The starting design is a 69-residue minibinder set against a PQQ-binding-like beta-propeller repeat protein from Bacillaceae, possibly a single domain of it. All structures and outcomes here are computed, and none has been checked by experiment.

Target sequence: MRLVNKYNDYELYEFESQSELKEYVEVNQSILINTKCVDKKKFYGISIKIKESTFIGIFGGVHGIKPSALIARMEKCILISIDEKIYCVDLKGNGMRWVKEFDSVVYEVMKVSDVTFLVICELGVVSLTYKGEKQWEHTSDVITDFELDSNILRLSTYEGEYSLLLDSGNVI

Starting design: QRYSFSRFVDDNDKEIVIAQQKLLKEMVQAFKKEKKEEGDDDDEEEKKEFKKFVKSARFILRKYFESLQ

Folding the sequences together gives this model.
């Protein structure tokens, strides 16, 4: 088990094998997500230490993109990206609420408010509620960089840089 | 806070993922150019074709780079 990243809200781990991850999940009485992934290239784990420790095992990473997580305290859930999918699991890591698949690889999930969050994909951006309801969608060229600032998302793509209003997804 | 592409990439796969991203861009550009030359005005049909194209392109890129190992 190797620490990949340490973030303010969670830690991302990588396991050397499927067996190592499955054993860790079993010992910690946690869950595995994305278990139907046909090509199990990577074995990740997300560790969340709020009041109680929560661990979630993740199969996938077939495109070389790391999982991202967003802890939604008001909704008591965790949003986790892997490949083209987002999993919404209960904050205690004991149940899955919903799964959604996107048109391209998910790079990041980012908080906007207590009601909505952003899904940054390689070819676009989607705004969702924490219940998985799409608010708007923006299609782009390949995204290389982005910056969230107040009510604006700045995007860098191979075709240029521009900004979106977070409320509507409209280009400024 | 600013996020660059390298933040999302597993360091063990960085060179391969960057190469895949550049090829994906070229494939997307070629797809868009071909659709422009066909004069297809149906935005809904074009969106469905684009989504199918992206999935196929990602599958091809993954298989190609796997074969180089």
């Amino acid at each position: 088990m190797r620490l990949v990243n340490k973030y303010n809200d969670y830690e991302l781990y990588e396991f050397e094998s499927q067996s190592e991850l499955k054993e860790y999940v079993e010992v910690n009485q946690s869950i595995l997500i994305n278990t139907k992934c046909v090509d199990k290239k990577k074995f990740y784990g997300i560790s969340i230490k709020i009041k109680e420790s929560t661990f979630i095992g993740i199969f996938g990473g077939v495109h070389g993109i790391k999982p991202s997580a967003l802890i939604a305290r008001m909704e008591k859930c965790i949003l986790i990206s892997i490949d083209e999918k987002i999993y919404c699991v209960d904050l205690k890591g004991n149940g899955m609420r919903w799964v959604k698949e996107f048109d391209s690889v998910v790079y990041e999930v980012m908080k906007v408010s207590d009601v909505t969050f952003l899904v940054i994909c390689e070819l676009g951006v989607v705004s969702l509620t924490y219940k998985g309801e799409k608010q708007w969608e923006h299609t782009s060229d390949v995204i290389t960089d982005f910056e969230l600032d107040s009510n604006i998302l700045r995007l860098s793509t191979y075709e240029g840089e521009y900004s979106l209003l977070l409320d509507s997804g409209n280009v400024i | 806070q600013r996020y660059s592409f390298s933040r999302f990439v597993d360091d063990n796969d960085k060179e391969i993922v960057i190469a895949q991203q550049k090829l994906l861009k070229e494939m997307v550009q070629a797809f868009k150019k071909e659709k422009k030359e066909e004069g297809d005005d149906d935005d809904e049909e074009e969106k469905k074709e684009f989504k199918k194209f992206v999935k196929s392109a990602r599958f091809i890129l993954r298989k190609y780079f796997e074969s180089l190992q």

The binder's N-terminal loop forms backbone hydrogen bonds with target Leu148, Phe146, Thr144, Lys66 and Gly64, and rests its Phe5 and Phe8 on target Tyr107. Helix 1 lies against target Val142 and Tyr158. Helix 2 covers target Leu123 and forms salt bridges with target Asp39, Asp103 and Glu122. This design is the first running best.

## Trial 1: V54D

V54D is predicted to impair binding and is dropped. Binder Val54, in helix 2, sits against target Leu123. Aspartate keeps that contact but brings a negative charge near target Glu122, a likely source of repulsion. The salt bridge from binder Arg62 to target Asp39 also disappears.

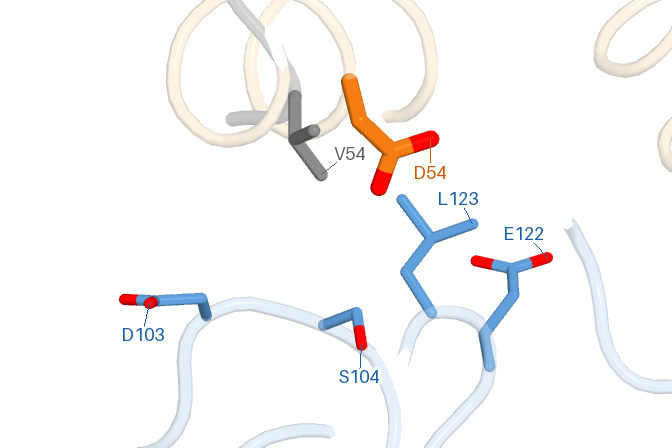
V54D near Glu122 and Leu123, with the old side chain gray, the new one orange and target residues blue. Throughout, dashed lines are the polar contacts of just the one model drawn; only those that persist from model to model count as bonds in the text.

## Trial 2: F5H/F8Q/Q21F

F5H/F8Q/Q21F ranks far lower and is discarded. Beforehand, the two loop phenylalanines together cover target Ile65, Tyr107 and Phe146, while binder Gln21 in helix 1 hydrogen-bonds to target Tyr158. The variant cannot be placed reliably, so its contacts are unknown. Lost hydrophobic packing is a plausible cause, but no single substitution can be blamed.

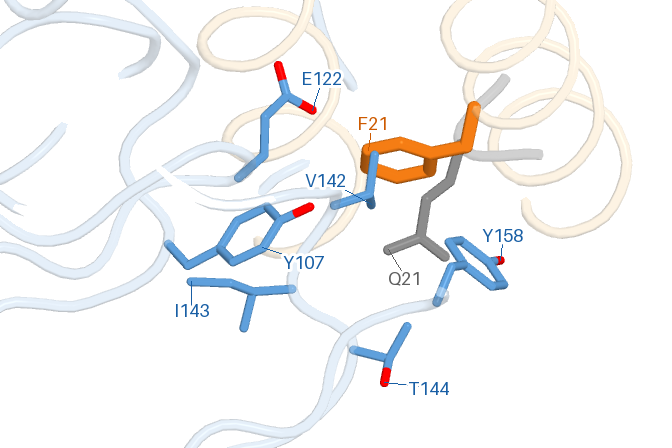
Q21F near target Val142 and Tyr158, with the variant laid onto the earlier pose.

## Trial 3: Y3I/F5N/R58V

Y3I/F5N/R58V ranks about level with the running best and is not kept. Binder loop positions 3 and 5 lose steady contact with the target. In helix 2, position 58 trades a salt bridge with target Glu122 for packing against Ser104. New contacts from binder Phe8 and Val17 to target Ile65 may offset these losses.

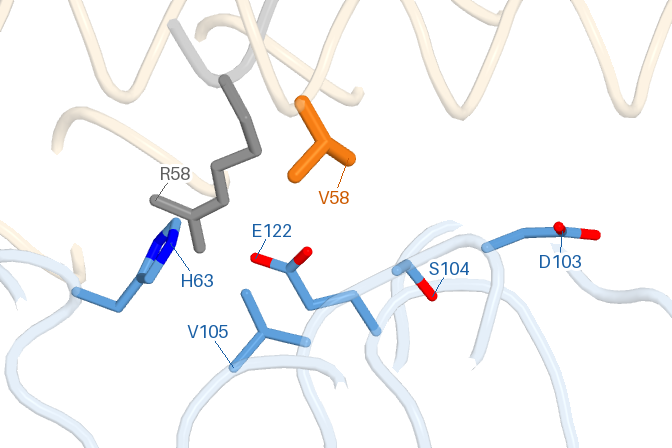
R58V with target Ser104 and Glu122.

## Trial 4: Q1R/R7M/V9Q

The predicted effect of Q1R/R7M/V9Q is neutral, and the running best stands. Binder position 1 gives up its backbone hydrogen bond to target Leu148. Position 7 still bonds to target Lys66 through its backbone, and position 9 only grazes the target either way, suggesting that these loop side chains contribute little.

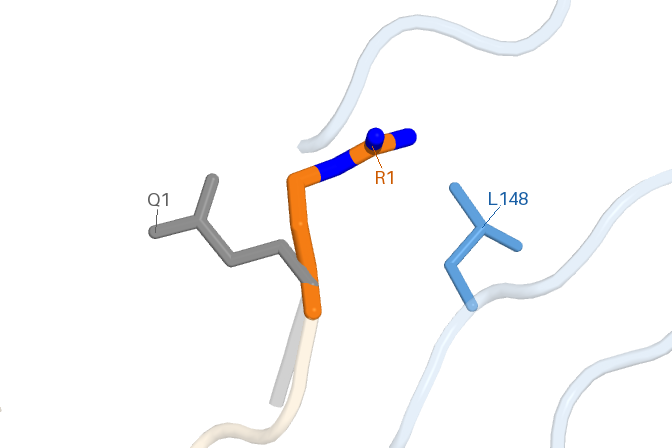
Q1R beside target Leu148.

## Trial 5: F50H

F50H is computed to be unfavorable and is rejected. Binder Phe50, in helix 2, lies on target Leu123, whereas histidine meets Thr139 instead. The more polar ring is probably a poorer partner for leucine. Binder Lys51 also loses its salt bridge to target Asp103.

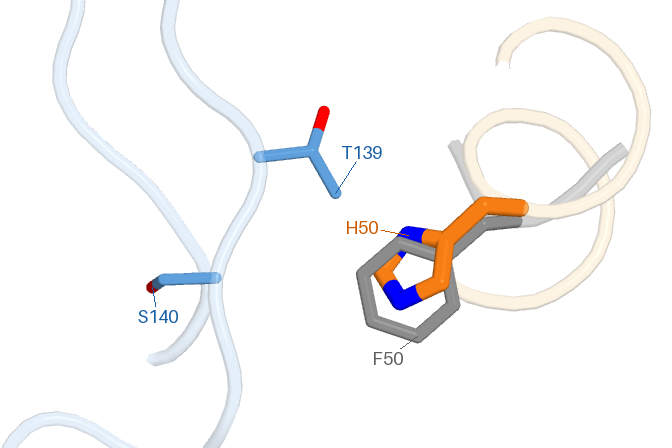
F50H near target Thr139 and Ser140, with the old binder laid onto the new pose.

## Trial 6: V9D/V17H/F50M

V9D/V17H/F50M is predicted to diminish binding and is set aside. Binder Asp9 in the loop gains bonds to target Lys42, Tyr44 and Gly64, and binder His17 in helix 1 hydrogen-bonds to target Tyr107. However, binder Met50 leaves target Leu123, and binder Phe5 loses its packing on target Ile65 and backbone bond to Thr144. The losses may outweigh the polar gains, though the three effects cannot be separated.

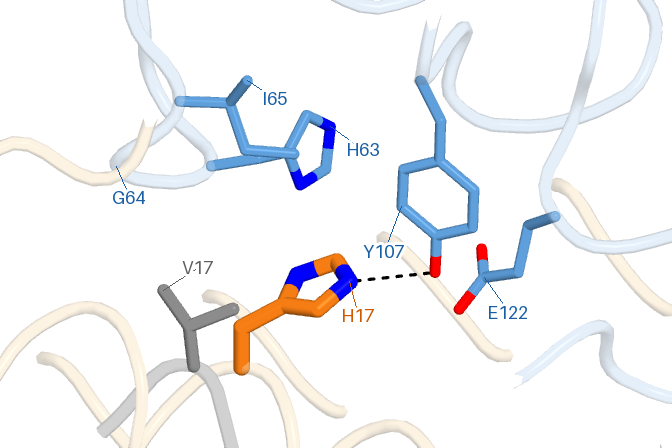
V17H with target Gly64 and Tyr107.

## Trial 7: K22M

K22M leaves predicted binding essentially unchanged and is not adopted. Either side chain at this helix 1 position only brushes target Tyr158, so the charge appears to matter little.

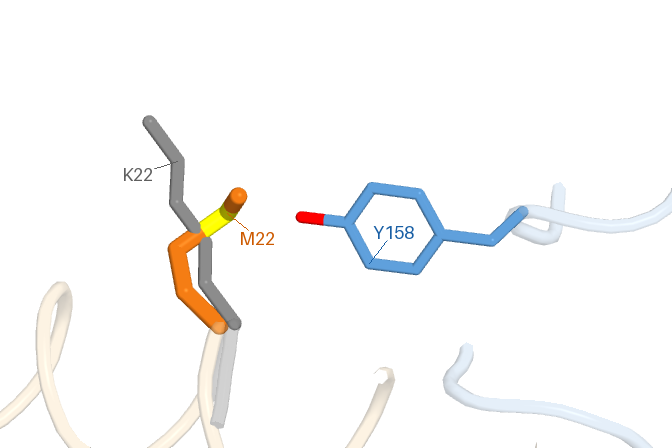
K22M beside target Tyr158.

## Trial 8: F8L

F8L is predicted to improve binding and becomes the running best. Like phenylalanine, leucine in this loop position contacts target Tyr107 and Phe146 and keeps the backbone bond to Lys66, but it exchanges target Glu108 for Ile65. An aliphatic side chain may fit this hydrophobic patch better. Among other shifts, binder Asp10, Val28 and Lys47 gain contacts with target Arg2, Tyr158 and Thr139, respectively, while binder Phe5 loses its backbone bond to target Thr144.

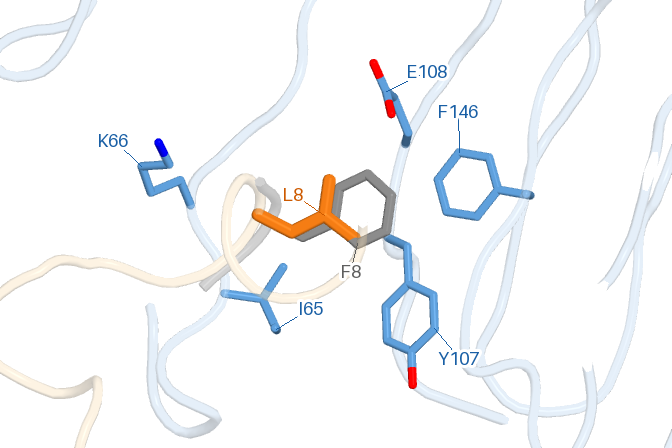
F8L among target Ile65, Tyr107, Glu108 and Phe146.

## Trial 9: L8I

L8I ranks lower, so leucine stays. Isoleucine touches the same target residues, and the local contacts do not explain the drop. Its branching near the backbone may shift the binder: its Asp10 loses target Arg2, its Val28 loses target Tyr158, and its Gln21 finds new partners.

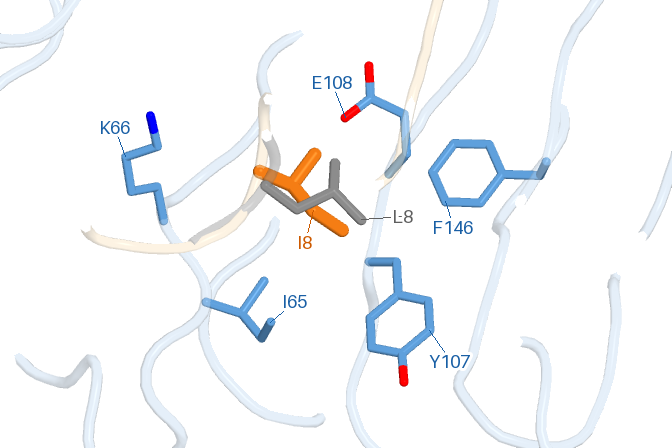
L8I among target Ile65, Tyr107 and Phe146.

## Trial 10: Y3R

Y3R is predicted to boost binding and is carried forward. In the running best, binder Tyr3 has no stable target contact. Arginine forms a salt bridge with target Glu108 and both packs against and shares a backbone bond with Phe146. The charge pair probably anchors the loop, and binder Phe5 regains its backbone bond to target Thr144.

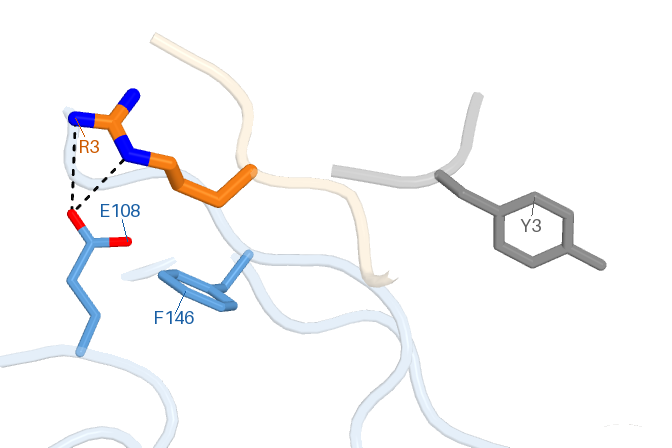
Y3R with target Glu108 and Phe146, the old binder laid onto the new pose.

## Trial 11: D11P/K32H/F50L

The predicted effect of D11P/K32H/F50L is positive, and all three substitutions enter the running best. Binder Pro11 reaches target Val4, where aspartate had no steady partner, and may stiffen the loop. In helix 1, His32 replaces lysine's salt bridges to target Asp141 and Glu159 with hydrogen bonds and packs against Glu159. Binder Leu50 retains phenylalanine's contacts with target Leu123 and Asp141. The gain cannot be assigned to any one substitution.

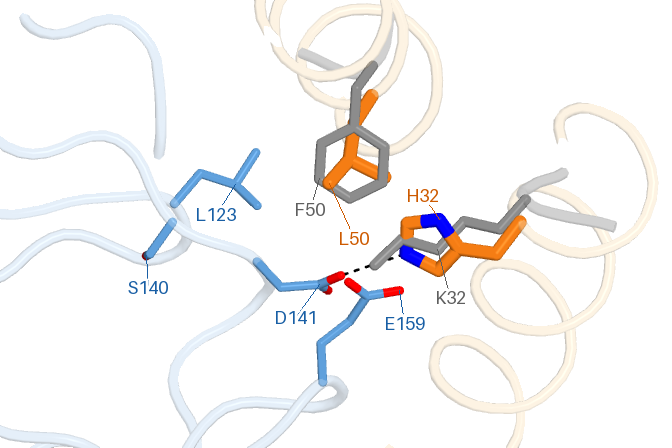
F50L and K32H with target Leu123, Asp141 and Glu159.

## Trial 12: E44D

E44D makes no appreciable difference to the ranking and is not kept. Neither acid at this helix 2 position holds a contact with the target.

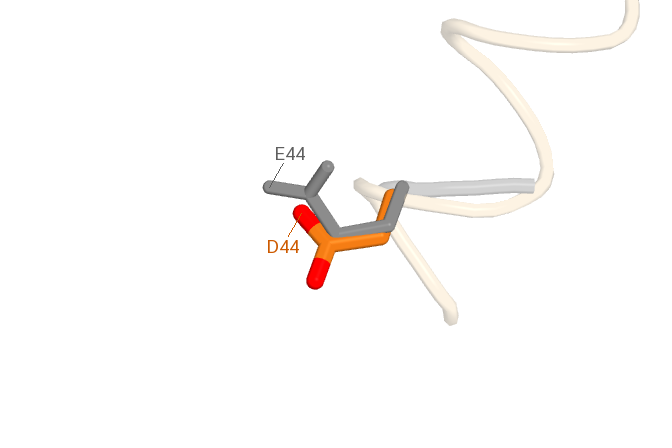
E44D, with no target residue close enough to draw.

## Trial 13: N12S

N12S is computed to be neutral, leaving the running best in place. This loop residue switches its hydrogen bond from target Glu14 to Lys42, apparently an even exchange, although binder Pro11 loses target Val4.

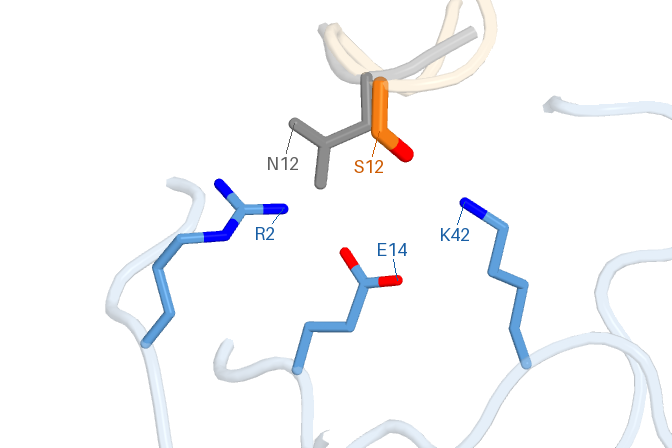
N12S with target Glu14 and Lys42.

## Trial 14: D10N

D10N ranks about the same and is not retained. Binder Asp10, in the loop, pairs with target Lys42 but sits near the like-charged target Glu14. Asparagine gives up the salt bridge and hydrogen-bonds to Glu14, keeping the bonds to target Tyr44 and Gly64. Lost attraction and relieved repulsion may cancel.

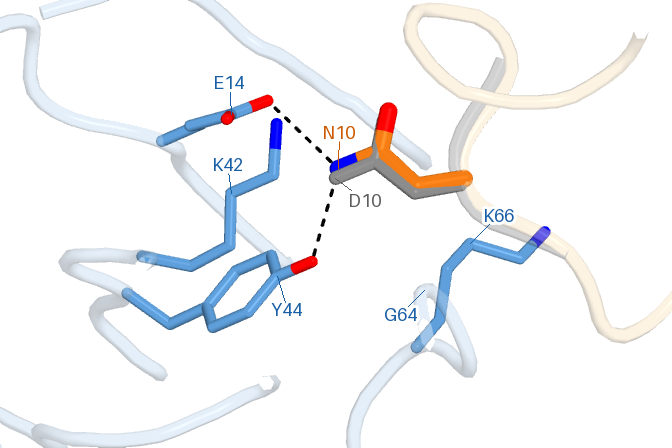
D10N among target Glu14, Lys42 and Tyr44.

## Trial 15: I60L

With I60L, predicted binding holds steady and the running best stands. Neither isomer in helix 2 engages the target. Binder His32 loses its contacts with target Glu159 at no evident cost.

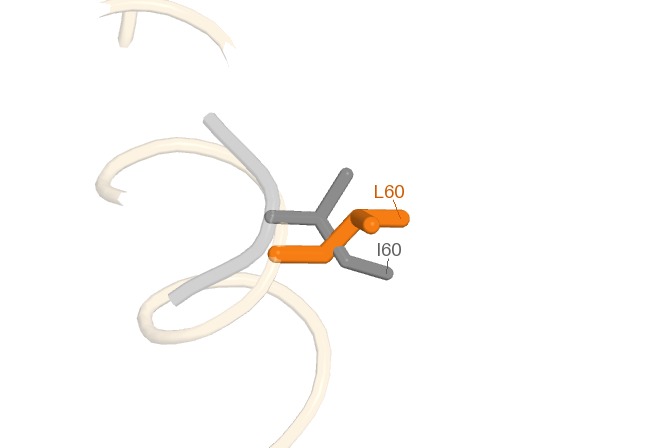
I60L, with no target residue within drawing range.

## Trial 16: E26L

E26L has a negligible predicted effect and is not adopted. This helix 1 position changes from charged to hydrophobic but has no lasting target contact in either form.

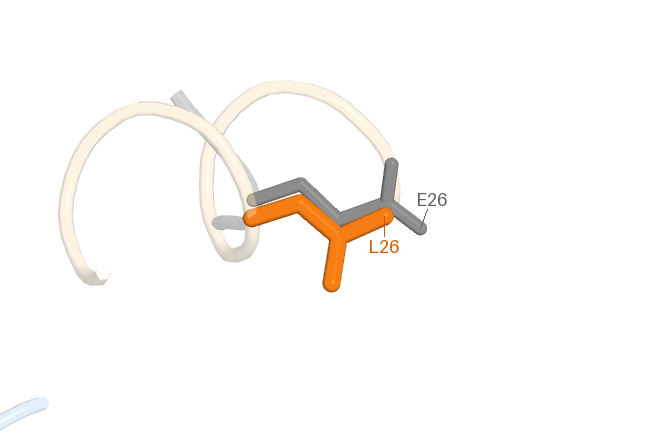
E26L, with no target residue near enough to show.

## Trial 17: R7D/D10N/K22A

R7D/D10N/K22A ranks alongside the running best without replacing it. Binder position 7 keeps its backbone bond to target Lys66 despite the charge reversal. Binder Asn10 again trades target Lys42 for Glu14, and binder position 22 has no steady contact before or after.

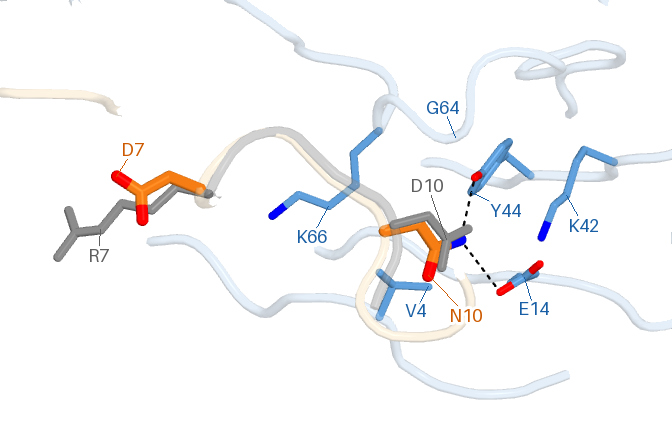
D10N and R7D with target Glu14, Lys42, Tyr44 and Lys66.

## Trial 18: R2Q/K51R/R58Y

The predicted effect of R2Q/K51R/R58Y is strongly negative, and the variant is discarded. Binder Gln2 in the loop and Tyr58 in helix 2 replace salt bridges to target Asp145 and Glu122 with hydrogen bonds. Binder Arg51 preserves the bridge to target Asp103, while binder Leu50 comes off target Leu123. Weaker charge pairing and lost packing may both contribute. However, the Glu122 bridge is also lost in the neutral trial 3, so its loss alone is an unconvincing explanation.

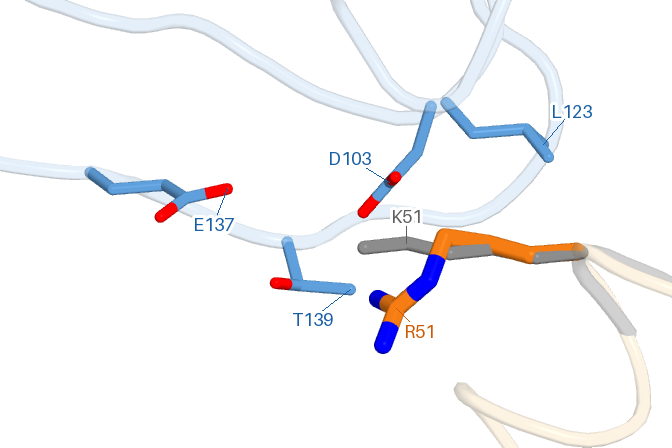
K51R with target Asp103 and Leu123.

## The final design

The overall best is the design from trial 11, carrying Y3R/F8L/D11P/K32H/F50L. It ranks far higher than the start, and its interface is predicted with confidence.

Final design: QRRSFSRLVDPNDKEIVIAQQKLLKEMVQAFHKEKKEEGDDDDEEEKKELKKFVKSARFILRKYFESLQ

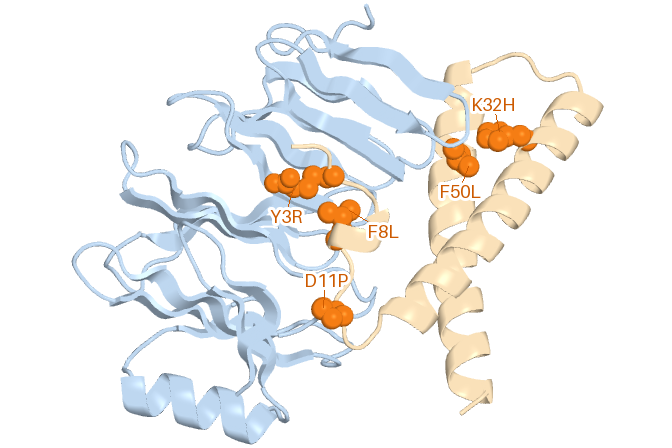
The final complex, with the target pale blue, the binder pale orange and side chains that differ from the start as orange spheres.

The predictions favor a binder loop that hydrogen-bonds through its backbone to target Phe146, Thr144, Lys66 and Gly64. At binder position 8, leucine suits the target's Ile65, Tyr107 and Phe146 patch better than phenylalanine or isoleucine. At position 3, they favor arginine facing target Glu108. Binder Arg2, Lys51 and Arg58 extend this charge pairing to target Asp145, Asp103 and Glu122, though none is tested alone. Binder positions 50 and 54 do best with hydrophobic side chains that stay on target Leu123, while binder Pro11, His32 and Leu50 are supported only as a group.

The predictions disfavor an acid at position 54 beside target Glu122, histidine at position 50, and the combined substitutions that make both positions 5 and 8 polar or remove both Arg2 and Arg58. Substitutions at binder positions with little or no target contact, such as 22, 26, 44 and 60, offer no predicted gain.